Researcher: How does a small helical binder grip a surface where oily side chains lie among acids, bases and amides? The target is an AcrR family transcriptional regulator from Compostimonas suwonensis.

Target sequence: MPVRRSINADGPTSASVVRNEPVQQRSAQRLDTLLDAAAVVVDEIGIDRITTAMVAERSGASIGTVYRYFPDRVAVLQALRDRAVLRFRERVIEEIQAAEPPSWLEAVDAALTASVAMYRTEAGFRIVRYDDKVRAPFVGDEEFGDGYFARQLAQLLSGTFGMPESDDLIFHLEVCVEIGNALLGRAFADGPPGDERFISETHSAVRDYLVGHYGEPEPRG

Starting binder: MKKSKKESKIQRFKLLLSFFKDSKNEIRQLIIMSELYKIAEDDEDLKDFFSLFFFFFLKKKKKK

The two are predicted to dock like this:
Amino acid sequence: MPVRRSINADGPTSASVVRNEPVQQRSAQRLDTLLDAAAVVVDEIGIDRITTAMVAERSGASIGTVYRYFPDRVAVLQALRDRAVLRFRERVIEEIQAAEPPSWLEAVDAALTASVAMYRTEAGFRIVRYDDKVRAPFVGDEEFGDGYFARQLAQLLSGTFGMPESDDLIFHLEVCVEIGNALLGRAFADGPPGDERFISETHSAVRDYLVGHYGEPEPRG
Amino acid sequence: MKKSKKESKIQRFKLLLSFFKDSKNEIRQLIIMSELYKIAEDDEDLKDFFSLFFFFFLKKKKKK
């Protein structure tokens, strides 16, 4: 990329960059604080009862400040879900890389480990699997959906472990996402730390399903 | 180790940056920005890169 001239137009140390970045950074930090409060409220009383007034009270922000970001509770839940999905996908990358998996099977296990870790440590995480009230306004916003995640995981497994990158692989991984959502949802129905029997069954069910389609993996190298 | 952690941080940063560029609304952009700042918090190279990226991103929006 060619570097543009002048401080105002294209310099890396431009005064324009400094002025604009601090304003947006403060807005991003304020939003993050409001969502932290929302996450705690969701954990305490559930998704159905949360209000913008509760977010204001929990965060210490004025109701006017909250309304600047969220005109209603649906907007709060949408934003909270967006943040949870982003954090989950980051955690998947971390867990896969930390595991240094010798095969695609261990990579899938690491993705399940990331999901379990999110249920245990991320306040309000159950919102990512929540029902039509949160998801209906997001229909058509595919980047944050399970299908996009399945496609990204399929690309990783194909590129790293040589699995065929195909619509079949994407579909089978979508099925794995549904299995995980159902069984981990049950495992964490009563909150952390989760029912280890259902967590273990989730790992087994996903493994057996994929081995049934792709056979036992050969380790890399 | 250190190599693996650095690669993980870079891959996560790139993922979020792609979502930021493709984002359809301002609230989602602020959420992604908050997460990007957290990843870059202890990495001066990523801080510098994000500052430069954000500068060019705002400049493109103003030209519309």
């Amino acid at each position: 990329m060619p570097v543009r001239r002048s401080i105002n137009a294209d310099g890396p140390t431009s005064a324009s960059v400094v002025r604009n970045e601090p304003v947006q950074q403060r807005s991003a930090q304020r939003l993050d604080t409001l969502l932290d409060a929302a996450a705690v409220v969701v954990d305490e009383i559930g998704i159905d009862r949360i209000t913008t007034a509760m977010v204001a009270e929990r965060s210490g922000a004025s109701i006017g400040t909250v309304y600047r970001y969220f005109p209603d509770r649906v907007a709060v839940l949408q934003a909270l879900r967006d943040r949870a999905v982003l954090r989950f996908r980051e955690r998947v990358i971390e867990e896969i890389q930390a595991a240094e998996p010798p095969s695609w099977l261990e990579a899938v296990d690491a993705a399940l480990t990331a999901s379990v870790a999110m249920y245990r440590t991320e306040a309000g995480f159950r919102i990512v699997r929540y029902d039509d009230k949160v998801r209906a306004p997001f229909v058509g916003d595919e980047e944050f959906g399970d299908g996009y995640f399945a496609r990204q995981l399929a690309q990783l497994l194909s590129g790293t472990f040589g699995m065929p990158e195909s619509d079949d692989l994407i579909f089978h991984l979508e099925v794995c996402v549904e299995i995980g959502n159902a069984l981990l949802g049950r495992a964490f129905a009563d909150g952390p730390p989760g029912d280890e029997r259902f967590i273990s069954e989730t790992h087994s069910a996903v493994r057996d399903y994929l081995v049934g389609h792709y056979g036992e993996p050969e380790p890399r190298g | 180790m250190k190599k693996s952690k650095k690669e993980s941080k870079i891959q996560r940063f790139k993922l979020l940056l792609s979502f930021f560029k493709d984002s359809k609304n301002e609230i989602r952009q602020l959420i992604i920005m908050s997460e990007l700042y957290k990843i870059a918090e202890d990495d001066e190279d990523l801080k510098d890169f994000f500052s430069l990226f954000f500068f060019f991103f705002l400049k493109k929006k103003k030209k519309k």

Modeller: It has to cover the oily patches while accommodating the charges around them. Every structure and binding outcome here comes from computation, not measurement. Each mutant is compared with the parent, the best binder so far.

Researcher: In the binder's third helix, Phe55 rests on target Ser14 and Val17. What does Phe55→Ser do?

Modeller: Predicted binding stays about level. Serine makes no steady contact, so the ring's packing seems dispensable.

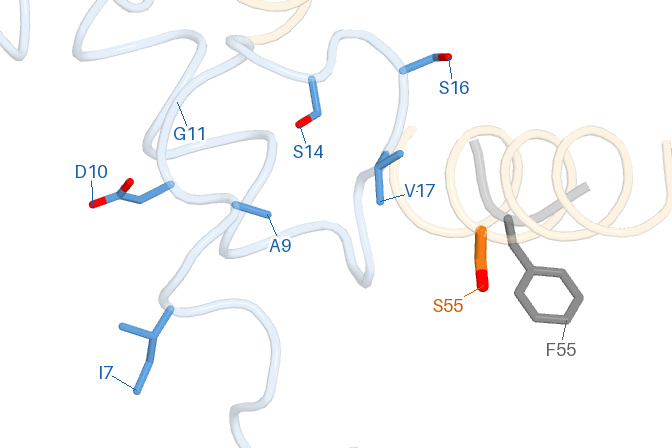
Phe55→Ser near target Ser14 and Val17, with the old side chain gray, the new one orange and target residues blue. Each close-up shows one of several predicted models, with close polar atoms joined by dashes; only those that persist from model to model count as bonds in the text.

Researcher: And Phe50→Tyr, on the same helix? The phenylalanine only grazes target Glu21.

Modeller: That is predicted to boost binding, and the mutant becomes the parent. Tyrosine packs against target Gln25. Its hydroxyl probably makes the ring a better partner for that polar amide.

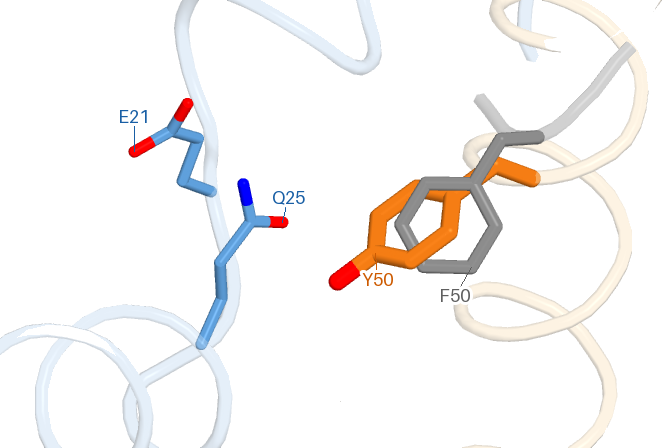
Phe50→Tyr with target Glu21 and Gln25.

Researcher: Nearby, Leu58 lies against target Pro22 and Gln24. What about Leu58→Val?

Modeller: Little changes in predicted binding, so the parent stays. The shorter valine hardly reaches either residue, suggesting that this contact contributes little.

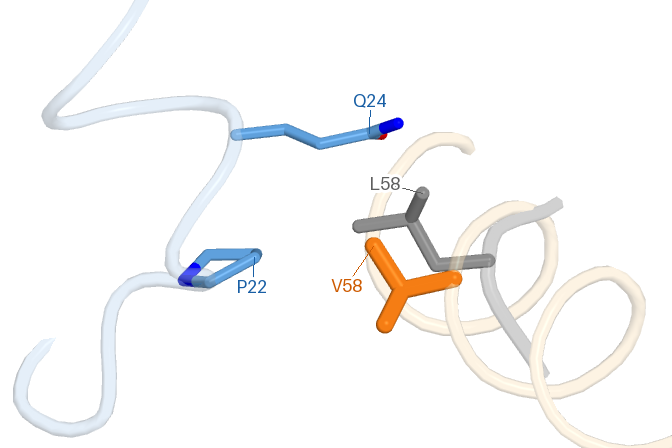
Leu58→Val with target Pro22 and Gln24.

Researcher: In the first helix, Arg12 packs on target Ile93 and forms salt bridges with Glu90 and Glu94. Does Arg12→Asn matter?

Modeller: Hardly, for predicted binding. Asparagine loses both bridges but still touches Glu90 and Ile93, and hydrogen-bonds to the Glu90 backbone. The charge appears optional.

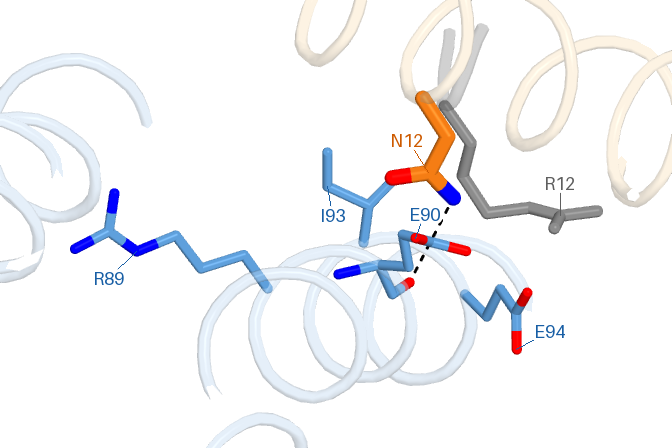
Arg12→Asn with target Glu90, Ile93 and Glu94.

Researcher: The second helix sets Leu30 against target Gln24, Ser27, Ala28 and Leu31. How does Leu30→Tyr fare?

Modeller: It is predicted to diminish binding. Tyrosine keeps those neighbours and adds target Tyr69, so lost contacts here are not the explanation. The larger, more polar ring may fit less comfortably.

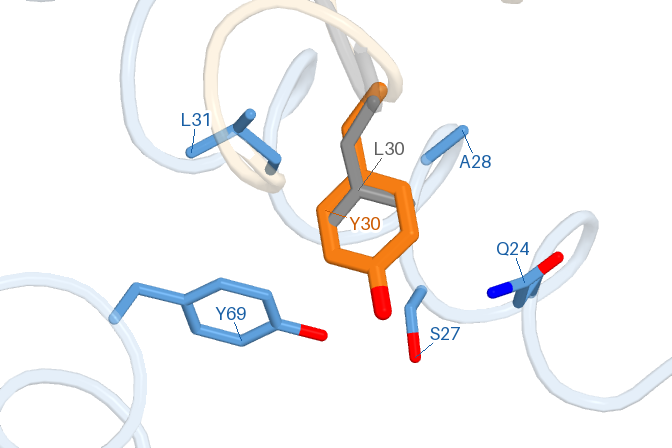
Leu30→Tyr with target Gln24, Ser27, Ala28, Leu31 and Tyr69.

Researcher: One turn earlier, Ile27 touches target Tyr69. What happens with Ile27→Trp?

Modeller: The prediction is for sharply diminished binding. Tryptophan reaches target Leu31 as well as Tyr69, but the binder shifts, and its Arg12 stops packing on target Glu90 and Ile93. The indole is probably too bulky for the original arrangement.

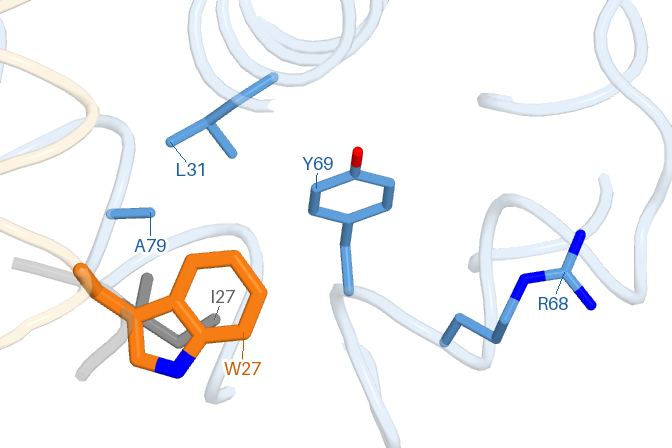
Ile27→Trp with target Leu31 and Tyr69.

Researcher: Binder Glu35 packs on target Arg83 and pairs with Arg87, yet sits near acidic Asp32 and Glu90. What of Glu35→Arg?

Modeller: Binding is predicted to diminish greatly. Arginine gains a salt bridge to Glu90 but puts positive charge beside Arg87, and binder Lys38 loses its bridge to target Asp32. Trading attraction to Arg87 for repulsion likely outweighs the gain.

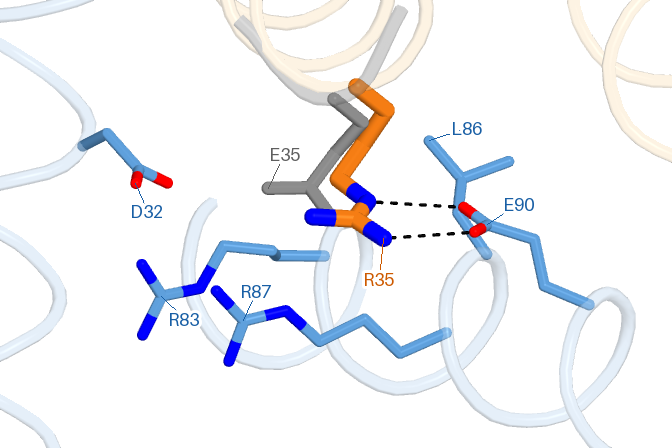
Glu35→Arg with target Asp32, Arg83, Arg87 and Glu90.

Researcher: What about Arg12→Lys, where the arginine bridges target Glu90 and Glu94?

Modeller: Predicted binding is essentially unchanged. Lysine retains the packing and the Glu94 bridge, and the Glu90 bridge is apparently expendable.

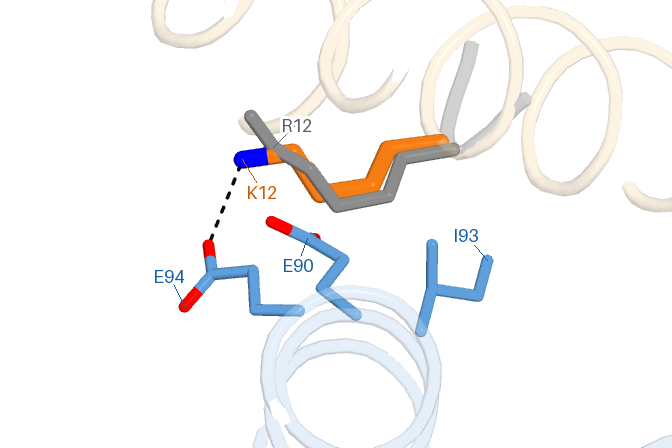
Arg12→Lys with target Glu90, Ile93 and Glu94.

Researcher: Phe19, also in the first helix, contacts target Leu86, Arg89, Glu143 and Tyr148. What does Phe19→Val bring?

Modeller: A predicted boost in binding, making this the parent, with Tyr50 retained. Valine gives up Leu86 and Arg89, keeps Glu143 and Tyr148, and gains a backbone hydrogen bond with Tyr148. Binder Ser8 and Arg12 also gain hydrogen bonds with target Gln97. Removing the ring may let the helix settle more favorably.

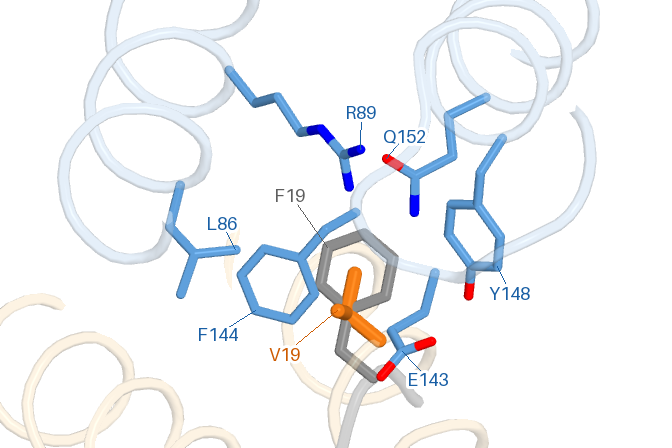
Phe19→Val with target Leu86, Arg89, Glu143 and Tyr148.

Researcher: Ser8 now packs on target Gln97, with that backbone hydrogen bond. And Ser8→Arg?

Modeller: This substitution is predicted to diminish binding. Arginine still touches Gln97 and forms a salt bridge with target Glu100, but the hydrogen bond goes, and binder Leu15 loses target Ile93 and Gln152. The long side chain may unseat the helix.

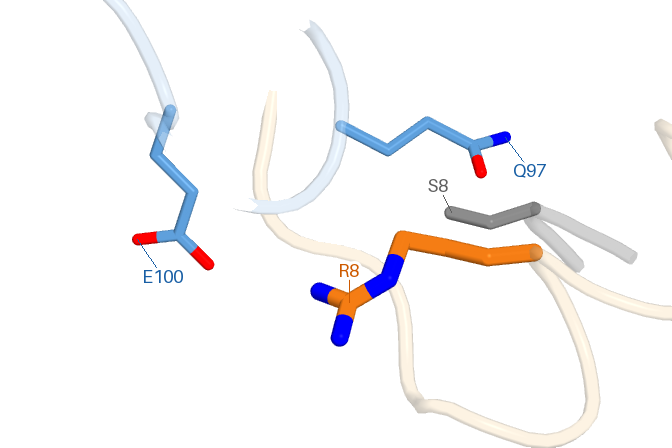
Ser8→Arg with target Gln97 and Glu100.

Researcher: Leu15 itself packs on target Ile93 and Gln152, with a backbone hydrogen bond to the latter. How about Leu15→Ser?

Modeller: Diminished binding is predicted. Serine merely brushes Gln152, and binder Ser8 and Arg12 lose contacts with target Gln97. Leucine's nonpolar bulk probably helps hold this helix in place.

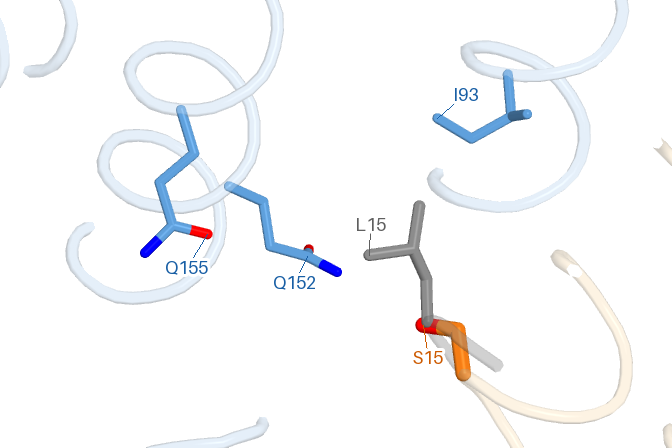
Leu15→Ser with target Ile93 and Gln152.

Researcher: In this parent, Arg12 touches target Glu90, Ile93, Glu94 and Gln97, bridging Glu90 and hydrogen-bonding to Gln97. What does Arg12→Lys do here?

Modeller: It leaves predicted binding much as it was. Lysine loses Gln97 and bridges Glu94 instead of Glu90, so the choice of acidic partner seems unimportant.

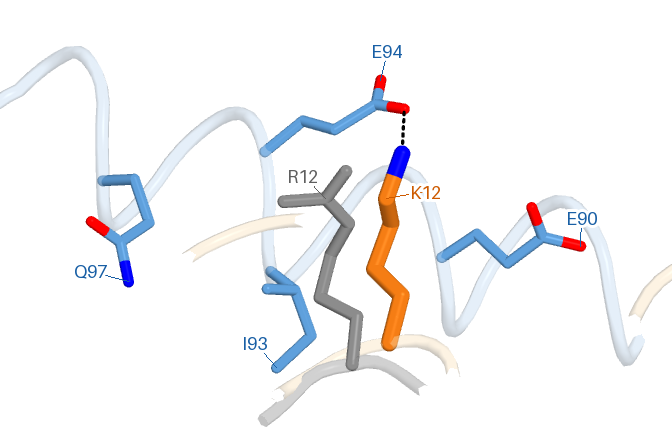
Arg12→Lys with target Glu90, Ile93, Glu94 and Gln97.

Researcher: And Arg12→Tyr, replacing the same arginine with a ring?

Modeller: That mutant is predicted to diminish binding. Tyrosine packs on target Arg89, Glu90 and Ile93 and hydrogen-bonds to the Leu86 backbone, while binder Leu15 loses Ile93 and Gln152. Since uncharged asparagine was tolerated earlier, the rigid bulk is a likelier cause than the missing charge.

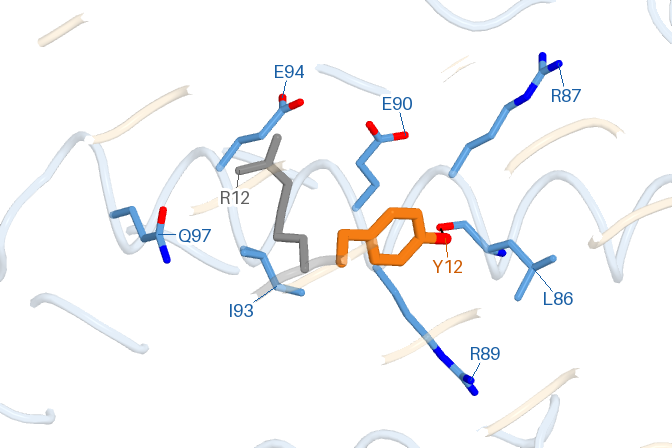
Arg12→Tyr with target Leu86, Arg89, Glu90 and Ile93.

Researcher: What about Arg12→Gln, at that same contact with target Glu90, Ile93, Glu94 and Gln97?

Modeller: No real change in binding is predicted. Glutamine packs on Glu90 and Ile93 without a salt bridge. A polar, nonaromatic side chain appears sufficient.

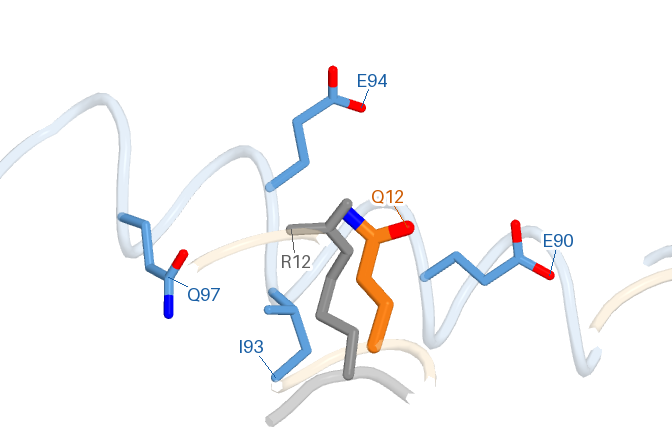
Arg12→Gln with target Glu90, Ile93, Glu94 and Gln97.

Researcher: In the second helix, Tyr37 lies against target Gln25. How does Tyr37→Val do?

Modeller: It is predicted to diminish binding by a large margin. Valine scarcely reaches Gln25, and the distant binder Arg12 loses target Gln97. The ring may brace the interface against Gln25, though valine's poorer fit in helices could also contribute.

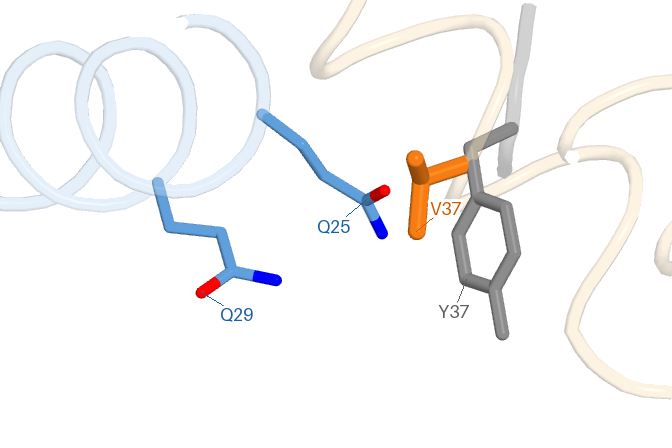
Tyr37→Val with target Gln25 and Gln29.

Researcher: Binder Arg28 packs on target Phe144 and forms salt bridges with Asp82 and Glu143. What follows from Arg28→His?

Modeller: Predicted binding diminishes. Histidine keeps Phe144 and hydrogen-bonds to target Asp82 and Asp141, but both bridges vanish. Shorter and mostly neutral, it probably suits this acidic patch less well.

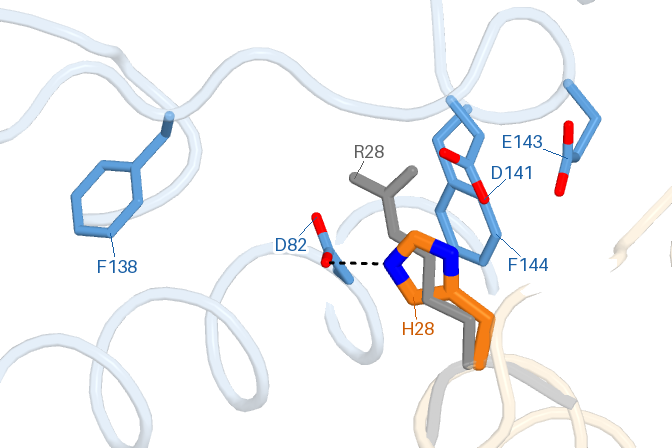
Arg28→His with target Asp82, Asp141, Glu143 and Phe144.

Researcher: Which design is best overall?

Modeller: The one carrying Phe19→Val/Phe50→Tyr. Together they are predicted to boost binding greatly over the start, with a confidently modelled interface.

Final binder: MKKSKKESKIQRFKLLLSVFKDSKNEIRQLIIMSELYKIAEDDEDLKDFYSLFFFFFLKKKKKK

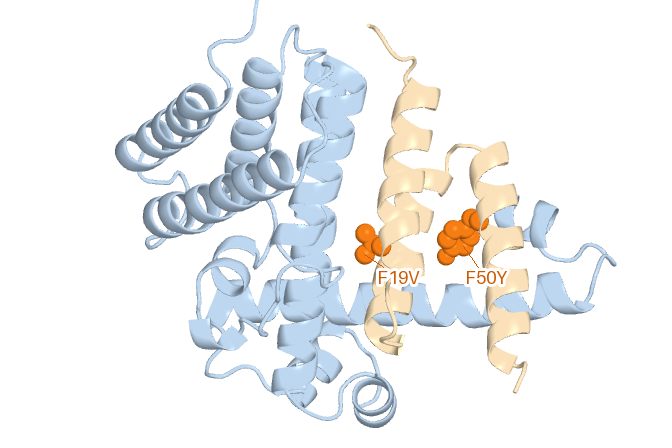
The final complex, with the target pale blue, the binder pale orange and the side chains that differ from the start as orange spheres.

Researcher: So what does this target want from a binder?

Modeller: Along the binder's first helix, the predictions favor serine at 8 beside target Gln97, leucine at 15 against Ile93 and Gln152, and compact valine at 19 by Tyr148. Position 12 accepts several polar side chains, charged or not.

On the second helix, they favor aliphatic Ile27 and Leu30 near target Tyr69, Arg28 facing Asp82 and Glu143, and acidic Glu35 opposite Arg87. Binder Ile31 and Ile32 also cover nonpolar target residues, though no mutant tests them. Target Gln25 is best met by tyrosines at binder positions 37 and 50, the latter hydrogen-bonding to it in the final model. Positions 55 and 58 tolerate smaller residues.

The predictions argue against large rings at 12, 19, 27 and 30, arginine at 8 or 35, histidine at 28, and trimming 15 or 37. An added contact or salt bridge seems worthwhile only if the rest of the interface stays seated.